# Side-chain swaps in a minibinder against an HNH endonuclease

The target is an HNH endonuclease from Pseudomonadota.

Target sequence: VEGAKTQVTVNYYERDPKARHACIQHHGKTCKCCGFDFEKVYGEHGRGFIHVHHIKPLHTIGENYVVDPVTDMIPLCPNCHAMVHRGSETLKVEELKKKMRFWS

Starting binder sequence: SLKHRMIQNFLREALEDFEDKLGFANIVAIFELSKDDILPMEVTLVRRKTGEKFTMLVTVTKTGSSMKGFERLSPAQQAMFRKIVDRLKEILRQ

Folding the sequences together gives this model.
Amino acid sequence: VEGAKTQVTVNYYERDPKARHACIQHHGKTCKCCGFDFEKVYGEHGRGFIHVHHIKPLHTIGENYVVDPVTDMIPLCPNCHAMVHRGSETLKVEELKKKMRFWS
Amino acid sequence: SLKHRMIQNFLREALEDFEDKLGFANIVAIFELSKDDILPMEVTLVRRKTGEKFTMLVTVTKTGSSMKGFERLSPAQQAMFRKIVDRLKEILRQ
């Protein structure tokens, strides 16, 4: 349908290789929302694969902010990562869990 | 539509590059392509170093553009954003 509004969102920290590696090193590579583990499901082919999500609201970031991969980022599978960004406001992971039909 | 998808894909790549090179922490673009190939966009930006959040209102057509809030960008940021707008005009002409 023509005329529907479309949103494009980009976030620098979710693409920063150093922040990504540190996040995965600390939190592991299992999705913090749904538990999906790519290596468990796809074997060697899935080893090391996961997205990272920056969870600190950008409006709380002040001057000279340095991302903390332990407190500010978490691993999410591509599905959950896409879902937290789907709307005009980024959802908290706990909010997404409540929307999942298999979780409460 | 195909043109709508082309715009969406282009914006994702172009805004990532713009963000990375010019110091933004987050960019959100909301757009709605009209049947007459008029592309109004609301572009919200967050400066990486300060956390300052501001919004530009951009309308792109096949032949021109208007931009409200564009003066909040530095000259270098303006030059790069104009390139993005020029590419949008090209997509609208297809």

All structures and effects on binding described here are computed, and none has been tested by experiment.

1. The binder's E16D + A29G alters a helix residue lying against target V10 and R15, and a strand residue whose backbone pairs with target V8. Predicted affinity decreases sharply, and no reliable complex emerges. Aspartate may be too short, or glycine may loosen the strand.

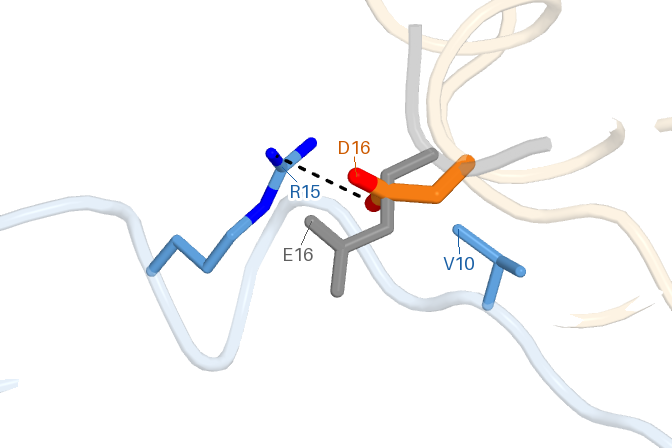
E16D near target V10 and R15, with the old side chain gray, the new one orange and target residues blue. Dashes in these pictures mark polar contacts in a single prediction; some don't hold up in repeat predictions, and the text doesn't count them.

2. E19Q + L22M changes the binder's first helix. E19 touches target V10, N11 and Y12 and forms a salt bridge with target R15, while L22 has no lasting contact. The variant is computed to be strongly favorable and becomes the parent sequence. Q19 hydrogen-bonds to target R15 and the backbone of V10 and Y12, and binder K49 gains a backbone bond to target E63. M22 stays off the target. Glutamine's ability to both donate and accept hydrogen bonds may explain the gain, though neither swap is tested alone.

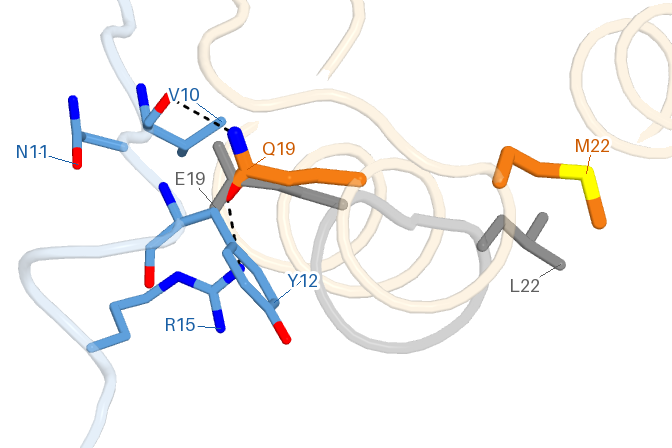
E19Q + L22M with target V10, N11, Y12 and R15.

3. S66P + Q77E replaces binder residues that have no persistent target contact. Predicted affinity is essentially unchanged, so the parent sequence stays. The new residues also lie outside the interface.

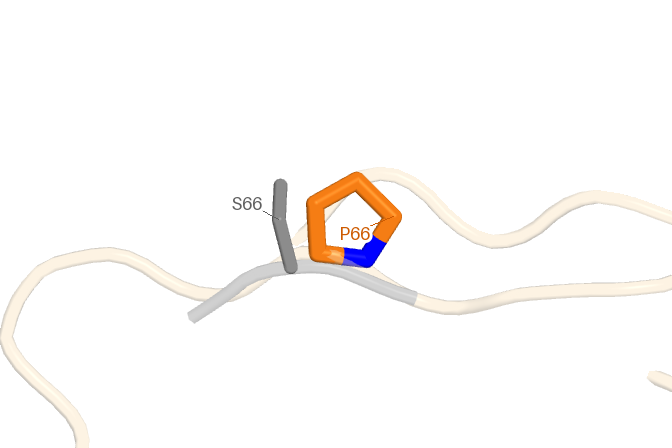
S66P, with no target residue near enough to draw.

4. In L11A + D20Q, the old leucine rests on target V8 and the aspartate pairs with target R15. The result is computed to be highly unfavorable. A11 only grazes V8, although binder R12 and F31 now touch it. Q20 lies against target Y12 without a salt bridge, and binder Q19 loses R15 too. Lost charge pairing and nonpolar bulk may both matter.

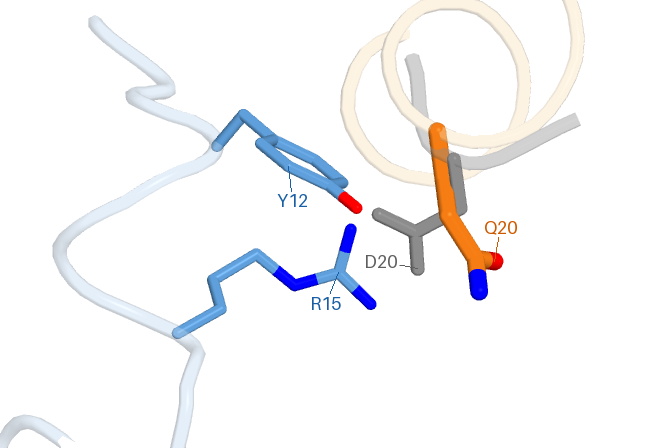
D20Q with target Y12 and R15.

5. H4N + L15F replaces a histidine that touches and hydrogen-bonds to target T6, and a leucine that just brushes target V8 and V10. Predicted affinity increases, and both swaps join the parent sequence. N4 keeps the hydrogen bond and F15 settles against V10, though binder E32 leaves target K5. The larger ring plausibly covers the valine better.

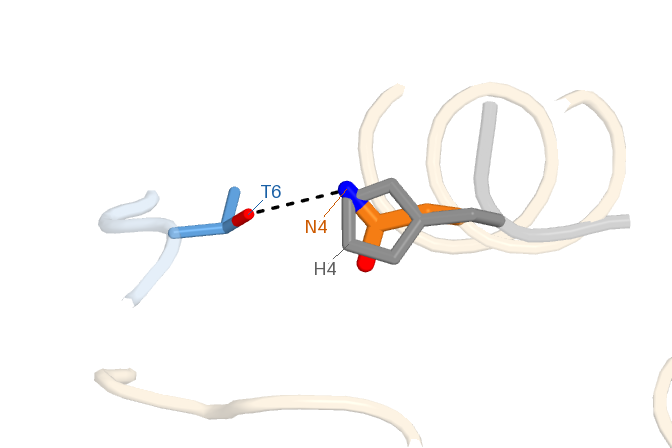
H4N with target T6.

6. Next is R12Q + N26Q. Binder R12 skims target V8 and V10, while N26 bonds to the V10 backbone and touches target L58. The computed effect is about neutral, and neither swap is kept. Q26 gives up that bond but contacts target T9 and L58, Q12 meets V8, and binder E16 gains a salt bridge to target R15. Gains and losses may cancel.

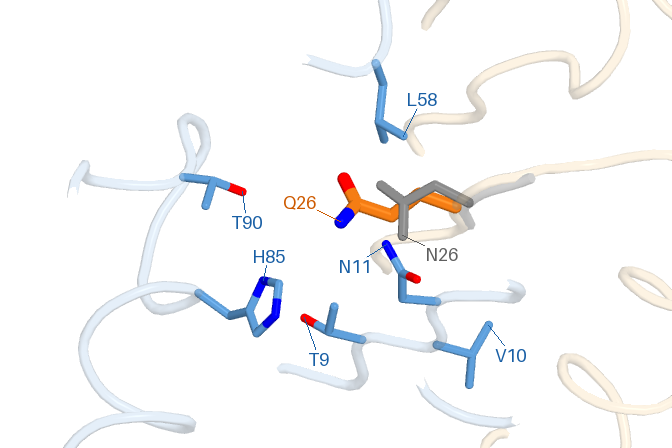
N26Q with target T9, V10, N11, L58, H85 and T90.

7. Q8E + F15L alters binder Q8, which sits on target T6 and V8, and F15, which covers target V10. Predicted affinity decreases. E8 retains only T6, and L15 hardly reaches either valine. This fits a benefit from phenylalanine, but the added charge could also contribute.

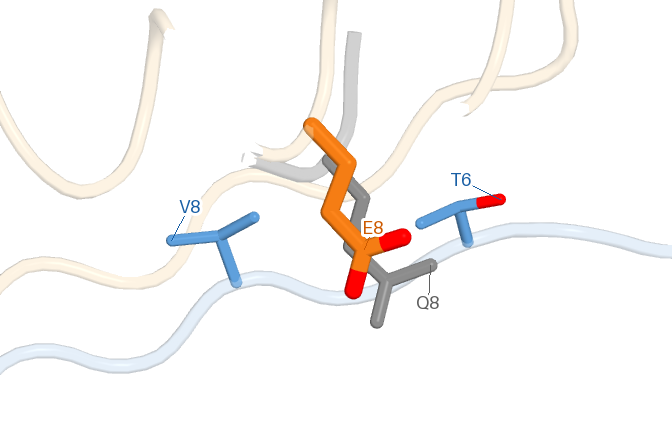
Q8E with target T6 and V8.

8. I27V + K49P involves backbone partners: binder I27 pairs with and leans on target V10, and loop residue K49 bonds to target E63. This combination is computed to be very unfavorable, leaving the binder's placement uncertain. Valine offers less nonpolar surface, while proline restricts the loop and lacks a backbone NH. Either could be responsible.

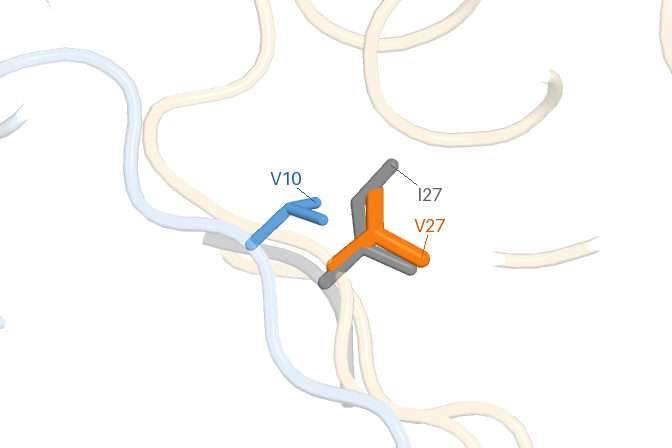
I27V, overlaid on the parent sequence's pose, with target V10.

9. In D20E + I30D, binder D20 starts against target Y12 and paired with R15, and I30 against target K5 and Q7. The swaps are computed to be unfavorable. E20 keeps Y12 but loses the salt bridge despite its charge, suggesting that length matters. D30 hydrogen-bonds to Q7 but no longer touches K5.

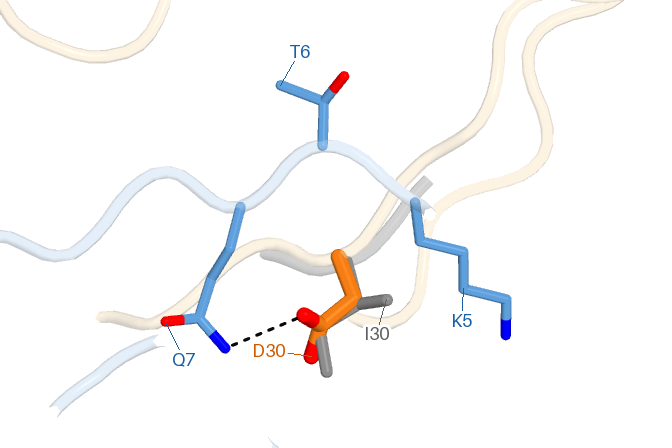
I30D with target K5, T6 and Q7.

10. A25L + G51I enlarges binder A25, which pairs with the target Y12 backbone and touches Y13, and G51, which skirts target L58, H59 and I61. Predicted affinity decreases. L25 keeps alanine's contacts and I51 reaches target I61 and G62, but binder V46 loses L58 and K49 loses E63. The added bulk may displace these neighbors.

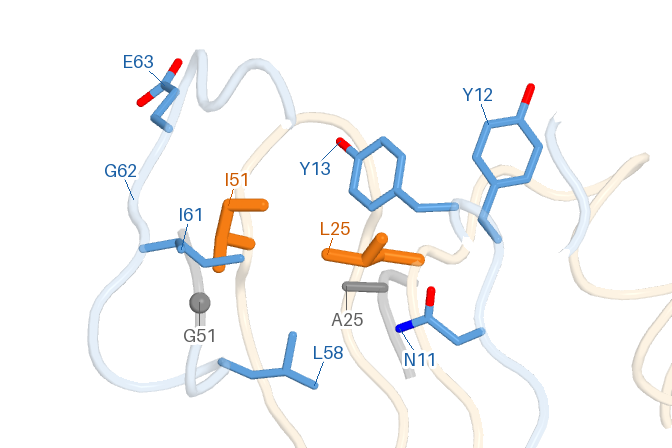
A25L + G51I with target N11, Y12, Y13, L58, I61, G62 and E63.

11. E16V + R48I exchanges charged binder residues for nonpolar ones. E16 touches target V10 and R15, with a backbone hydrogen bond to the latter, and R48 lies on target Y12. A large decrease in predicted affinity follows. The new side chains touch the same partners, but that bond disappears. Losing the acid near R15, or arginine against the tyrosine ring, may add to the cost.

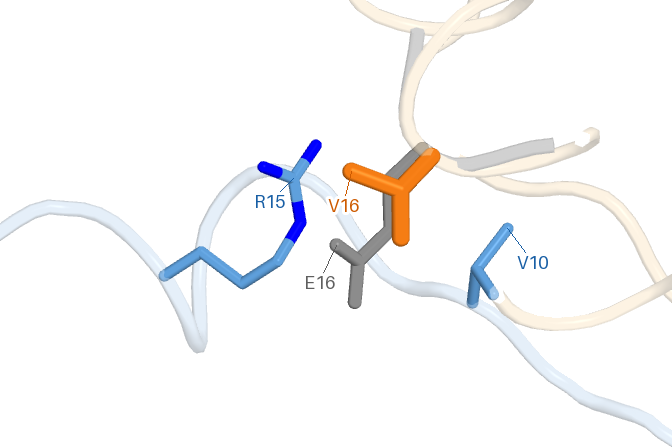
E16V with target V10 and R15.

12. A25V + N26S changes adjacent binder strand residues, the first contacting target Y12 and Y13, the second the V10 backbone and L58. The pair is computed to be strongly unfavorable. V25 keeps its contacts and adds L58, whereas S26 scarcely reaches V10 or L58. Since Q26 also lost the hydrogen bond in a neutral variant, serine's small size or crowding by valine is a likelier cause.

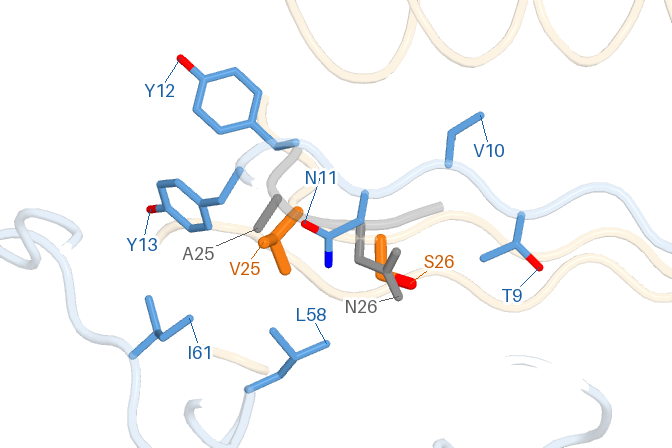
A25V + N26S with target T9, V10, N11, Y12, Y13, L58 and I61.

13. R12I + F31T replaces binder R12, marginally in contact with target V8 and V10, and F31, which rests on target T6 and pairs with its backbone. Predicted affinity decreases steeply, with no dependable binding arrangement. Removing the ring may undermine this end of the strand, though isoleucine's part is unknown.

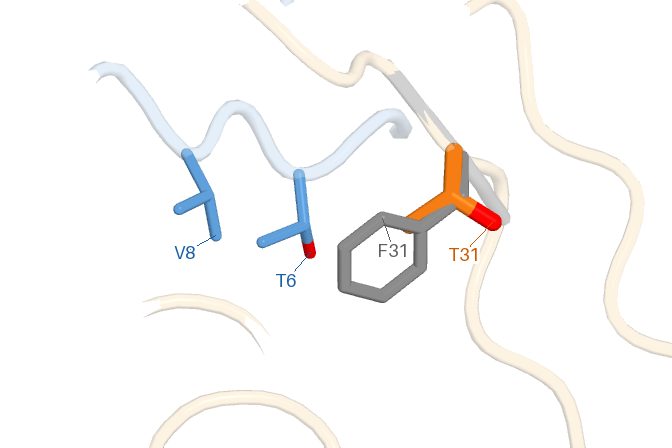
F31T, overlaid on the parent sequence's pose, with target T6 and V8.

14. With Q8Y + D20K, the binder residues replaced are those on target T6 and V8 and on target Y12 and R15, respectively. The computed effect is highly unfavorable. The binder shifts, Y8 touches only V8, K20 has no stable partner, and Q19 loses R15. Repulsion between lysine and R15 plausibly adds to the loss of the salt bridge.

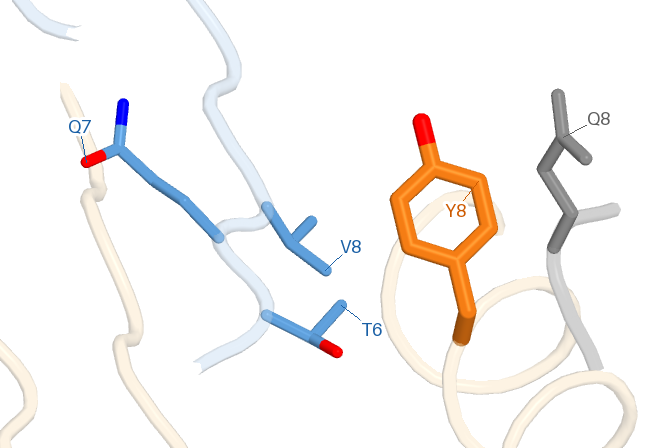
Q8Y with target T6, Q7 and V8.

15. D20Y + I30H puts rings in place of the aspartate contacting target Y12 and R15 and the isoleucine contacting target K5 and Q7. Predicted affinity decreases greatly. Y20 touches only Y12, H30 bonds to Q7 but leaves K5, and binder Q19 loses its bonds to target V10 and R15. The polar network around R15 again appears to depend on D20.

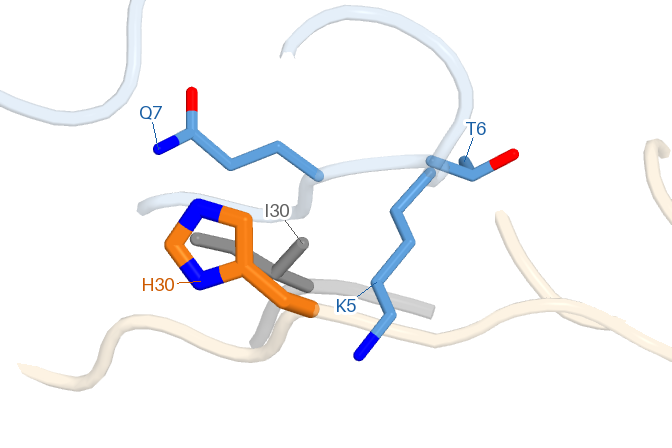
I30H with target K5, T6 and Q7.

16. Q8R + A25E adds charges where the binder meets target T6 and V8 and target Y12 and Y13. This variant is computed to be very unfavorable and yields no trustworthy complex. Long, charged side chains may fit these partly nonpolar sites poorly, but there are no contacts to show it.

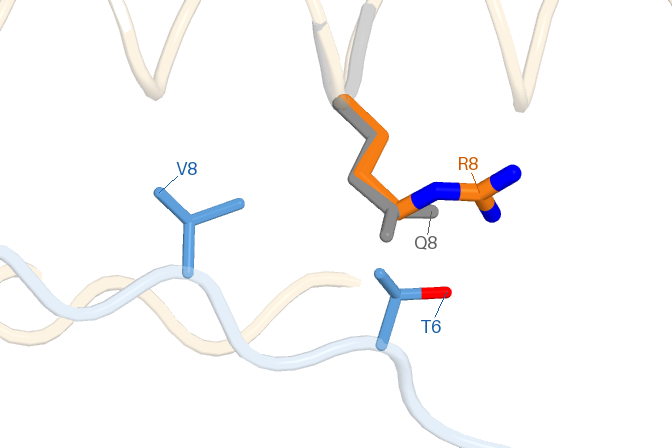
Q8R, overlaid on the parent sequence's pose, with target T6 and V8.

17. A29L + F31Y enlarges binder residues whose backbones pair with target V8 and T6, respectively. Predicted affinity decreases by a wide margin, and the model finds no convincing placement. The extra bulk or the new hydroxyl may disturb strand pairing.

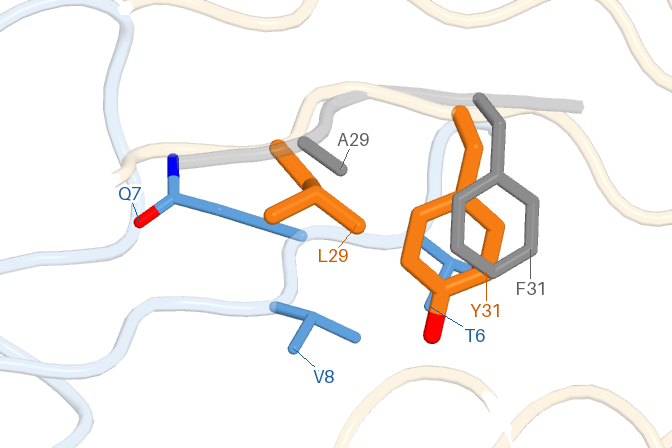
A29L + F31Y, overlaid on the parent sequence's pose, with target T6, Q7 and V8.

The best design overall is variant 5, carrying H4N + L15F + E19Q + L22M. Its interface is modeled with confidence, and its predicted affinity is far above that of the start.

Final binder sequence: SLKNRMIQNFLREAFEDFQDKMGFANIVAIFELSKDDILPMEVTLVRRKTGEKFTMLVTVTKTGSSMKGFERLSPAQQAMFRKIVDRLKEILRQ

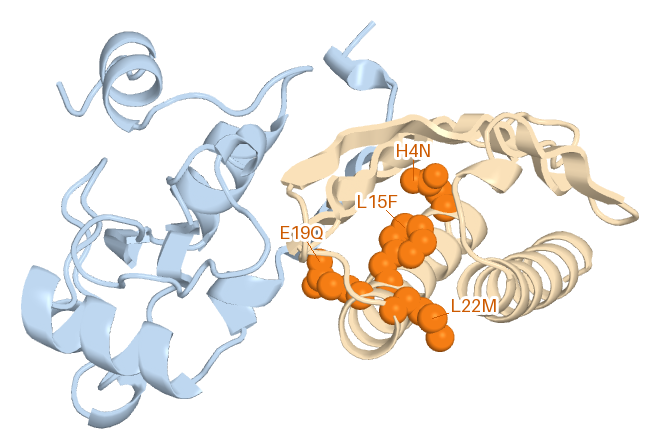
The final complex, with the target pale blue, the binder pale orange and the changed side chains as orange spheres.

The predictions favor a binder strand that pairs through A25, I27, A29 and F31 with the target backbone from Y12 to T6. They favor alanine at 25 and 29, larger nonpolar groups at 27, 30 and 31, and an amide at 26. Along the binder helix, N4 and Q8 meet target T6, L11 and F15 cover target V8 and V10, and E16, Q19 and D20 surround target R15. Binder R48 against target Y12, and K49 beside target E63, complete the interface.

Because the swaps come in pairs, individual preferences remain inferences. The most consistent is for the short acid D20, since every replacement loses the salt bridge and belongs to a variant with lower predicted affinity. The predictions also argue against bulk at binder positions 25, 29 and 51, charge at 8, glycine in the pairing strand and proline at 49.